# Editing a nanobody against an aromatic ring hydroxylase

The target is a bacterial aromatic ring hydroxylase, possibly one domain of it.

Target sequence: MTTGTITDERVREALRTVKDPELNLNIIDLGLVYDVEVEDGNVHIAMTLTSPGCPAGPLILNDIHKTLRPLEGVKDVDVEIVWEPYWTPEKIDPKVRAMLGF

Starting nanobody, the first parent: QVQLVESGGSLVQPGGSLRLSCAASGRTDLILSMGWFRQAPGKEREFVAAIRWRGGGTNYADSAKGRFTLSRDNTKNTVYLQMNSLKPDDTAVYYCAALLEIIDGPISYLEDYWGQGTQVTVSS

Modelled complex:
Amino acid sequence: MTTGTITDERVREALRTVKDPELNLNIIDLGLVYDVEVEDGNVHIAMTLTSPGCPAGPLILNDIHKTLRPLEGVKDVDVEIVWEPYWTPEKIDPKVRAMLGF
Amino acid sequence: QVQLVESGGSLVQPGGSLRLSCAASGRTDLILSMGWFRQAPGKEREFVAAIRWRGGGTNYADSAKGRFTLSRDNTKNTVYLQMNSLKPDDTAVYYCAALLEIIDGPISYLEDYWGQGTQVTVSS
């Protein structure tokens, strides 16, 4: 079995399996993930939540770690929750936002 | 992964009514939402109305509220836009749109699909 190099593109693809359980959309399409950086297998994610008191936050964070930790080439995963800029529905693609009613 | 076929566009007088329909075929099991956008000459395409497949909730653009009603046939993959009290400003090509959740192994992503459009003209 060949060990591959993990990339930010591969990480973003994997993150499409992680959903916000209240909105039932993955965190990439919701626009919650602001940045992904990968350095020598060390993954850093800058992301936000729909609100500071979001009760789904711990569940999302747990799902991120469970999703990324088993990926080939991943050594460590660090998730930084940021609040600037705050998430708004405008982070969602305008057509998607309109059709889903955000 | 779906095809959308619109019908019902026509020429009508101001104050008149029209009913548009849109039938979906193909991977209709993946539909999250269906609805309508419109594009008037010289303007950008704008949202009109959509209905969510799960739960059946509808939402309307401000320009459509109170005059247009979106409905779905629960036994078919078809949506209807009932347009009442039509005004010249409603003149546009009306496009059916569907939003699908595409699942490819462990990942998912959203894709939008469009019909070819049906012309609605409101003129005296």
């Amino acid at each position: 079995m060949t060990t591959g190099t993990i990339t930010d593109e591969r990480v973003r693809e994997a993150l499409r399996t992680v959903k916000d359980p209240e909105l039932n959309l993955n965190i990439i399409d919701l626009g919650l993930v602001y940045d992904v950086e990968v350095e020598d297998g060390n993954v850093h994610i800058a992301m936000t939540l729909t609100s500071p008191g979001c009760p789904a936050g711990p569940l999302i964070l747990n799902d991120i770690h469970k999703t990324l930790r088993p990926l080939e080439g991943v050594k460590d995963v660090d998730v930084e929750i940021v609040w600037e800029p705050y998430w708004t529905p405008e982070k969602i693609d305008p057509k998607v936002r309109a059709m889903l009613g955000f | 992964q779906v095809q959308l076929v619109e019908s019902g566009g026509s020429l009508v007088q101001p104050g008149g009514s029209l009913r548009l329909s849109c039938a979906a075929s193909g991977r209709t099991d993946l539909i999250l939402s269906m609805g309508w956008f419109r594009q008037a000459p010289g303007k950008e395409r704008e949202f009109v109305a959509a209905i969510r497949w799960r739960g059946g909730g509808t939402n309307y653009a401000d320009s459509a509220k109170g005059r247009f009603t979106l409905s779905r046939d629960n036994t078919k993959n078809t949506v209807y836009l009932q347009m009442n009290s039509l005004k010249p400003d409603d003149t546009a090509v009306y496009y059916c749109a569907a939003l699908l959740e595409i699942i490819d192994g462990p990942i998912s992503y959203l894709e939008d699909y469009w019909g070819q459009g049906t012309q609605v003209t409101v003129s005296s």

Structures and outcomes alike are computed, not measured: each verdict on binding rests on a model's estimate of the interface. Residues are numbered sequentially along each chain.

## P106G

What happens when the proline at position 106 of the binder, in CDR3, becomes glycine?

P106G is strongly favored by the calculation, and the mutant becomes the new parent. P106 itself makes only light contact with the target's T17, and G106 does little more, grazing R16 and T17. The gains appear nearby: S108 now forms backbone H-bonds with R16, and Y109 gains an H-bond to E13. Glycine is the more flexible residue, so the loop may settle more easily against the target's helix; that is an inference.

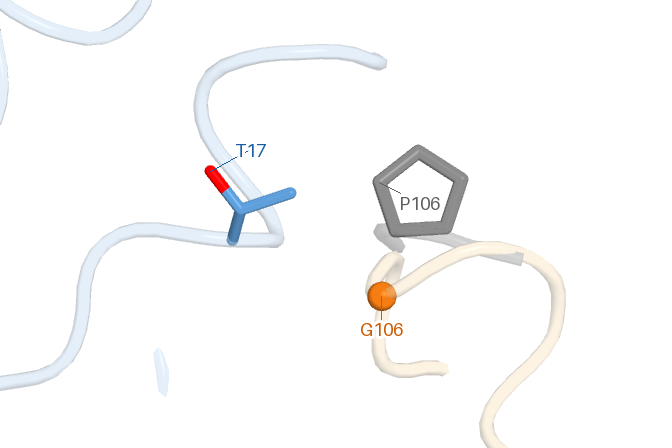
P106G in close-up, with the old side chain in gray, the new residue in orange and the target's T17 in blue. In every panel, a dashed line is a polar contact in that particular model; the text goes by what most predictions agree on, which may be fewer bonds.

## S108N

S108 is also in CDR3, two residues further on. What does asparagine do there?

S108N is strongly disfavored by the calculation, so the parent keeps its serine. In the parent, the backbone of S108 H-bonds to the target's R16 and N26. In the mutant those bonds are gone, leaving N108 in slight contact with R16, K19 and N26, while the neighboring I107 loses its contact with T17. Both side chains are polar, so polarity alone doesn't account for the drop, and the contacts don't show what dislodges the backbone.

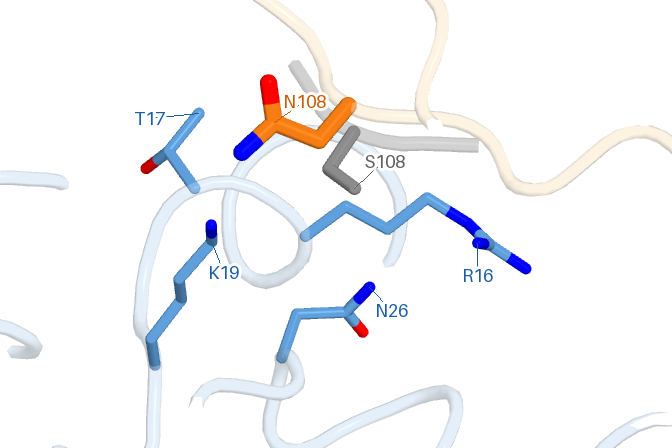
S108N in close-up, with the target's R16, T17, K19 and N26.

## G35A and S108Q

Two edits come together here: G35A in CDR1 and S108Q in CDR3. How does the pair fare?

The pair is favored by the calculation, and both edits are carried forward. A35 now rests against the target's M99, which G35 only grazes. Q108 keeps the backbone H-bonds with R16, and its side chain adds H-bonds to N26 and to the backbones of N24 and N26, along with contacts to K19 and L25. A longer polar side chain plausibly suits this polar stretch of the target, but the trial can't divide the credit between the two edits.

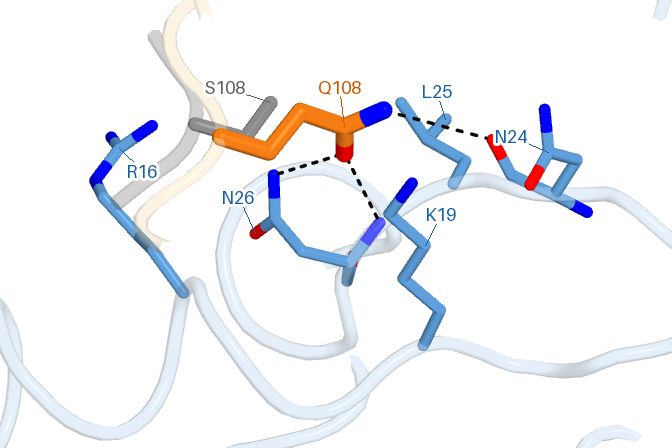
S108Q, one of the two edits, in close-up with the target's R16, K19, N24, L25 and N26.

## I107R

Next to Q108 sits I107, a greasy CDR3 residue. What if it becomes arginine?

I107R is favored by the calculation, and R107 joins the parent. The new side chain lies against the same three target residues as the old one: E13, R16 and T17. Arginine's positive charge may suit the negative E13, though R16 is positive too, so the charge argument is a tentative one. Elsewhere, the binder's R52 gains a side-chain H-bond to the backbone of M99.

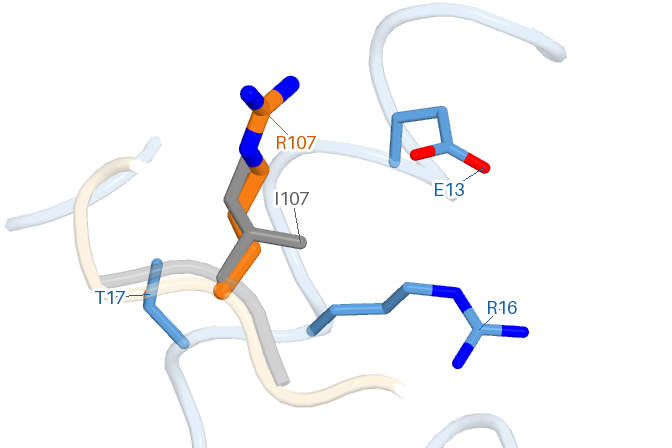
I107R in close-up, with the target's E13, R16 and T17.

## L99N

L99 lies near the start of CDR3. Can a polar asparagine take its place?

The calculation strongly disfavors L99N, and the parent stands. L99 nestles among the target's V96, M99 and L100; N99 touches only M99. The whole pose shifts as well, and S33, A35 and A50 all lose their contacts with M99. A likely reason is that asparagine, being polar, is a poor partner for this hydrophobic patch.

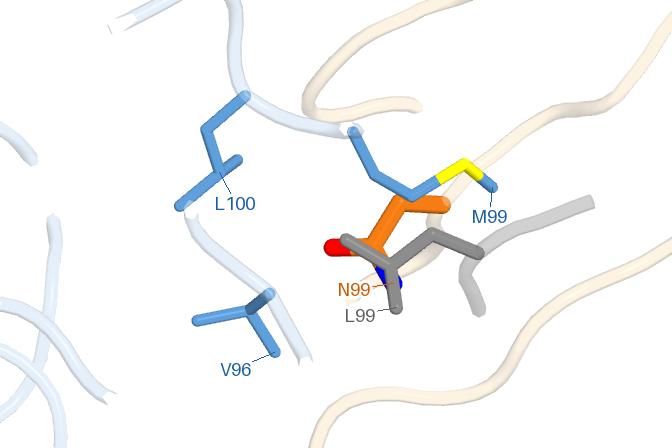
L99N in close-up, with the target's V96, M99 and L100.

## L99M

Would methionine, which is hydrophobic like leucine, serve better at position 99?

L99M is also strongly disfavored by the calculation, so L99 remains. M99 of the binder still meets V96 and M99 of the target, and it adds K95, but it gives up L100. Further off, S33 loses its contact with the target's M99, and R52 loses its H-bond to that residue's backbone. Since methionine is hydrophobic too, greasiness alone isn't enough here; the side chain's shape probably matters as well.

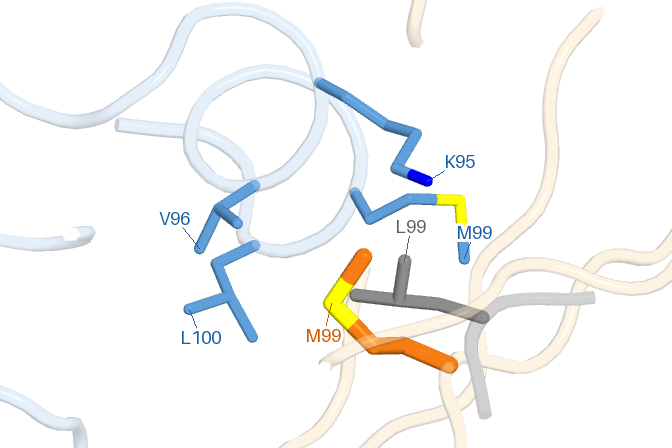
L99M in close-up, with the target's K95, V96, M99 and L100.

## L110I

L110 sits toward the end of CDR3. Does it matter if leucine becomes isoleucine?

L110I is neither favored nor disfavored by the calculation, and the parent is kept. Both side chains rest against the target's L25 and V96. The two residues are equally large and similarly hydrophobic, which fits the even result.

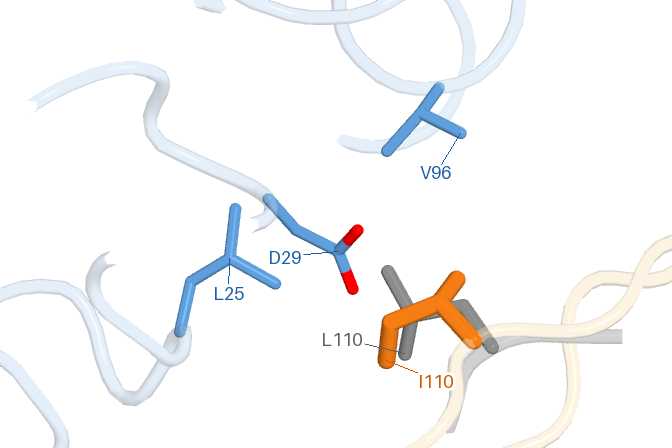
L110I in close-up, with the target's L25, D29 and V96.

## Y109P

What becomes of the binder if Y109, in CDR3, is replaced by proline?

Y109P is strongly disfavored by the calculation and is not carried forward. In the parent, Y109 H-bonds to the target's E13 and lies against both E13 and R16. For the mutant, the model can't settle on a reliable placement, so its contacts can't be read. Proline has neither tyrosine's aromatic ring nor its hydroxyl, which plausibly removes what this position offers.

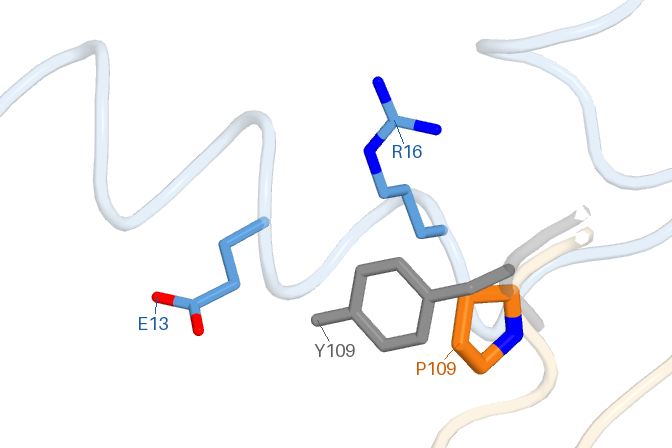
Y109P in close-up, with the target's E13 and R16.

## N59T

N59 belongs to CDR2. Can threonine, another polar residue, replace it?

N59T is strongly disfavored by the calculation, and N59 stays. The side chain of N59 H-bonds to the backbone of the target's A98 and touches G101; T59 keeps only the G101 contact. S33 and A35 also come away from M99, while F47, A50 and L110 pick up new contacts that don't make up the difference. Threonine can form H-bonds too, but it is shorter, and may not reach A98.

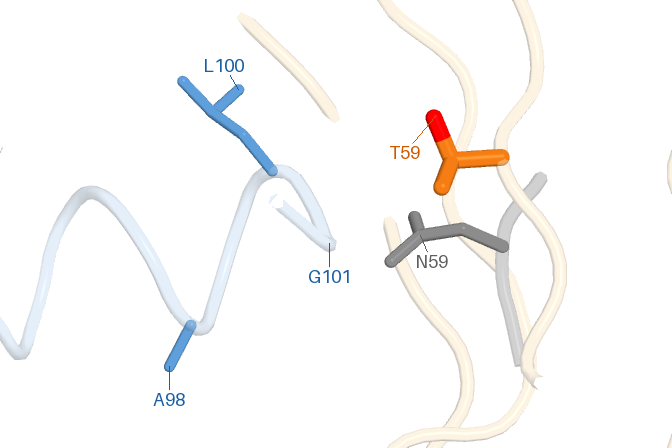
N59T in close-up, with the target's A98, L100 and G101.

## E101I and G105S

Two CDR3 edits arrive together: E101I and G105S. Does the pair help?

The pair is strongly disfavored by the calculation, and neither edit is kept. E101 forms a salt bridge with the target's K19, whereas I101 has no lasting contact with the target. S105 has none either, though G105 offered little to begin with. R52 and Q108 lose contacts as well. An uncharged isoleucine can't replace the salt bridge, which may be much of the cost, but this trial doesn't separate the two edits.

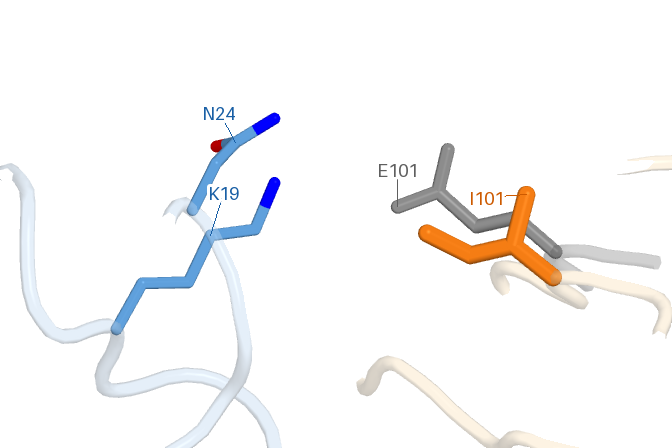
E101I, one of the two edits, in close-up with the target's K19 and N24.

## S33R and G106T

Another pair: S33R in CDR1 and G106T in CDR3. What do they do together?

Together they are disfavored by the calculation, so the parent is unchanged. S33 H-bonds to the backbone of M99 and rests against that residue; R33 turns up against L100 instead. T106, meanwhile, gains H-bonds to T17, more than G106 ever has. Around them, A50 loses M99 and several CDR2 and framework contacts rearrange. Arginine's bulk may be what disturbs this area, but the pair leaves that open.

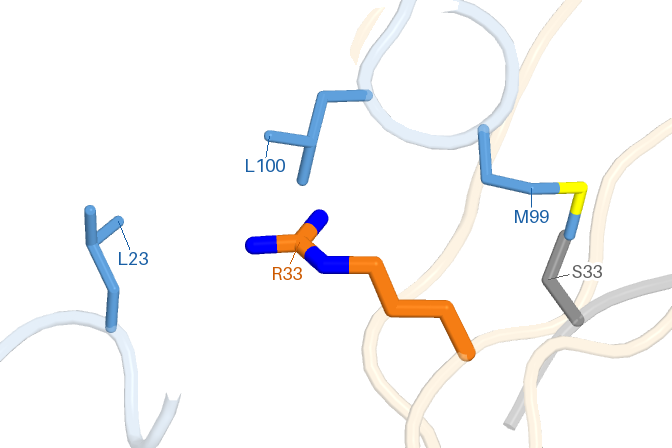
S33R, one of the two edits, in close-up with the target's L23, M99 and L100.

## Q108S

What if Q108 goes back to serine while A35 and R107 stay in place?

Q108S is strongly disfavored by the calculation, and Q108 stays. The mutant loses the backbone H-bonds to R16 and N26 and the side-chain H-bonds around N24 and N26, keeping a single H-bond to K19. Serine is probably too short to span the same polar stretch. This edit does isolate the position: in the present parent, glutamine itself carries predicted value.

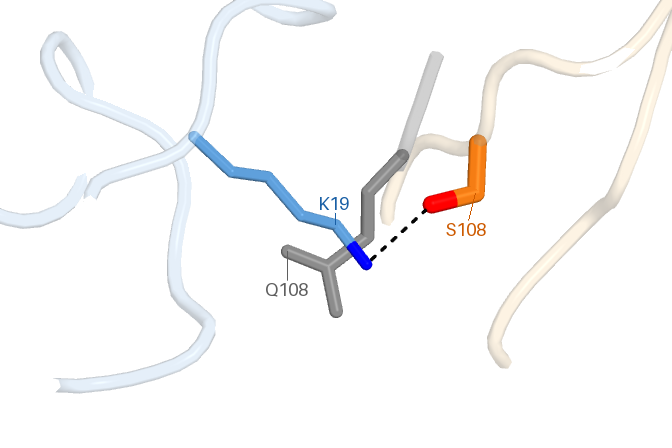
Q108S in close-up, with the old binder laid onto the new pose, beside the target's K19.

## Y109N

Could asparagine, smaller but still polar, stand in for Y109?

Y109N is disfavored by the calculation, though less severely than Y109P, and the tyrosine remains. N109 loses the H-bond to E13 and keeps only slight contact with R16. The aromatic ring's broad surface is missing, which is a likely reason for the loss.

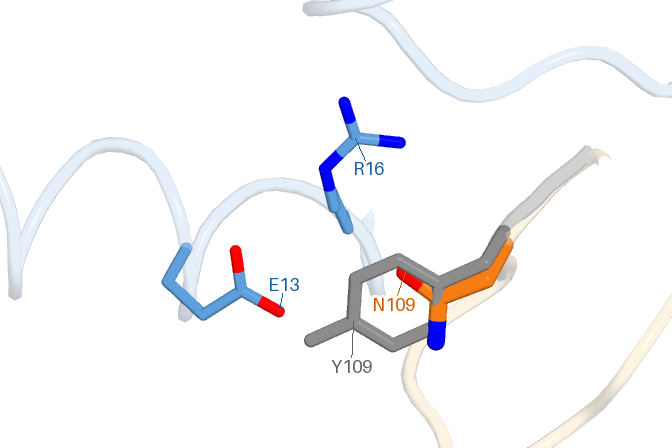
Y109N in close-up, with the target's E13 and R16.

## S33A

S33 in CDR1 now changes on its own. What does alanine do there?

S33A makes no real difference to the calculation, and S33 stays. A33 can't make the side-chain H-bond to the backbone of M99, but it still rests against that residue. R52 moves its own H-bond from the backbone of M99 to that of L100. The retained contact with M99 may be what matters more.

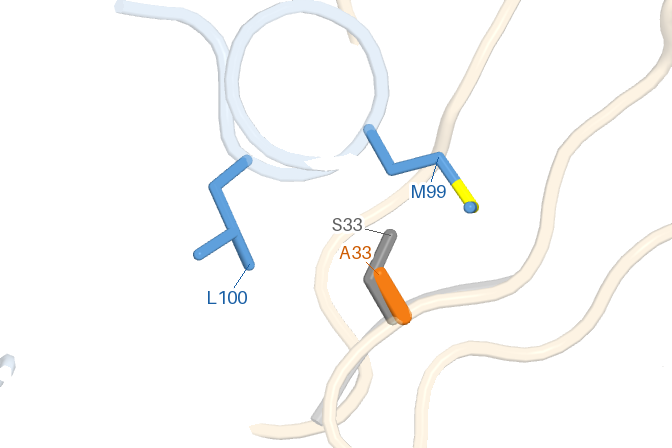
S33A in close-up, with the target's M99 and L100.

## G105T

G105, in CDR3, is tried alone with threonine. Does a side chain there change anything?

G105T leaves the calculation about level, and the parent stays as it is. Like G105, T105 has only a faint contact with T17. R52 loses its H-bond to the backbone of M99, without a clear predicted penalty.

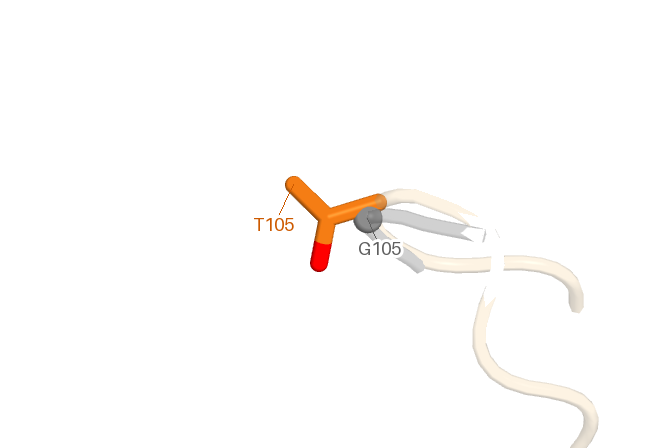
G105T in close-up, where no target residue is close enough to be drawn.

## D112L

D112 lies near the end of CDR3. What if this acidic residue becomes leucine?

D112L is about even with the parent in the calculation, so D112 is retained. D112 forms a salt bridge with the target's K95. L112 loses it but lies against both K95 and M99, while L110 and Q108 each drop a contact. Hydrophobic contact may offset the lost charge pairing.

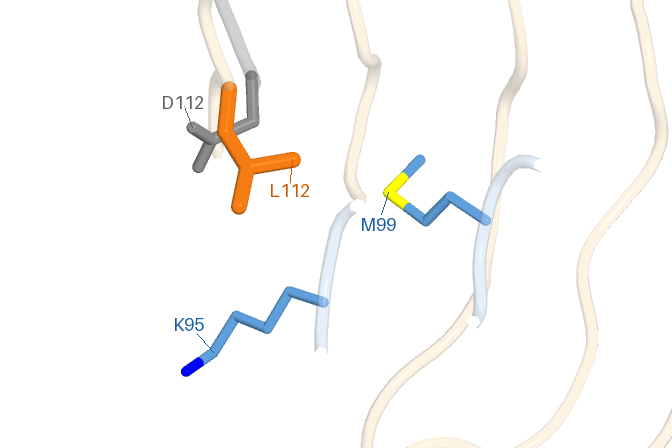
D112L in close-up, with the target's K95 and M99.

## The final design

The best design carries G35A, P106G, I107R and S108Q, and the calculation strongly favors it over the starting nanobody.

Final sequence: QVQLVESGGSLVQPGGSLRLSCAASGRTDLILSMAWFRQAPGKEREFVAAIRWRGGGTNYADSAKGRFTLSRDNTKNTVYLQMNSLKPDDTAVYYCAALLEIIDGGRQYLEDYWGQGTQVTVSS

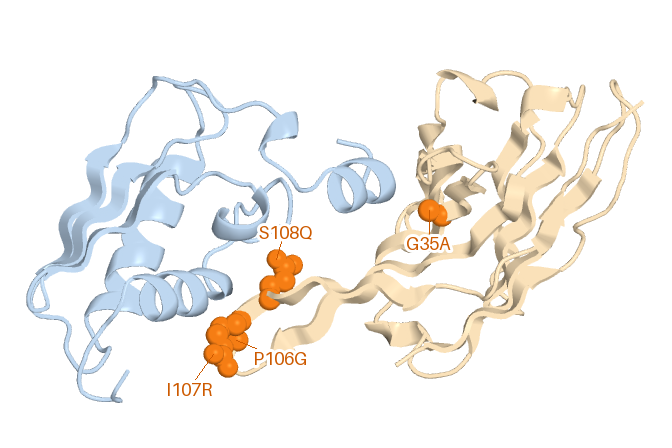
The whole final complex, with the target in pale blue, the binder in pale orange and the side chains that differ from the start as orange spheres.

## What this target wants from a binder

The predictions favor a binder that serves two neighboring surfaces. Against the hydrophobic patch of V96, M99 and L100, position 99 wants leucine: both asparagine and methionine cost heavily. Small residues suit positions 33 and 35, where serine and alanine do equally well at 33, while the evidence for A35 and against R33 comes only from paired edits. N59 is worth keeping for its H-bond to the backbone of A98.

Along the polar stretch from E13 to N26, position 108 wants a long polar side chain that also leaves the backbone bonded to R16; glutamine does this, and asparagine doesn't. Position 109 wants tyrosine, and position 107 favors arginine over isoleucine. Glycine beats proline at 106. E101, facing K19, is best left acidic, though its loss was tested only alongside another edit.

Positions 105, 110 and 112 tolerate the single swaps tried. Above all, avoid polar residues at 99, proline at 109, and the assumption that a similar side chain will do the same job.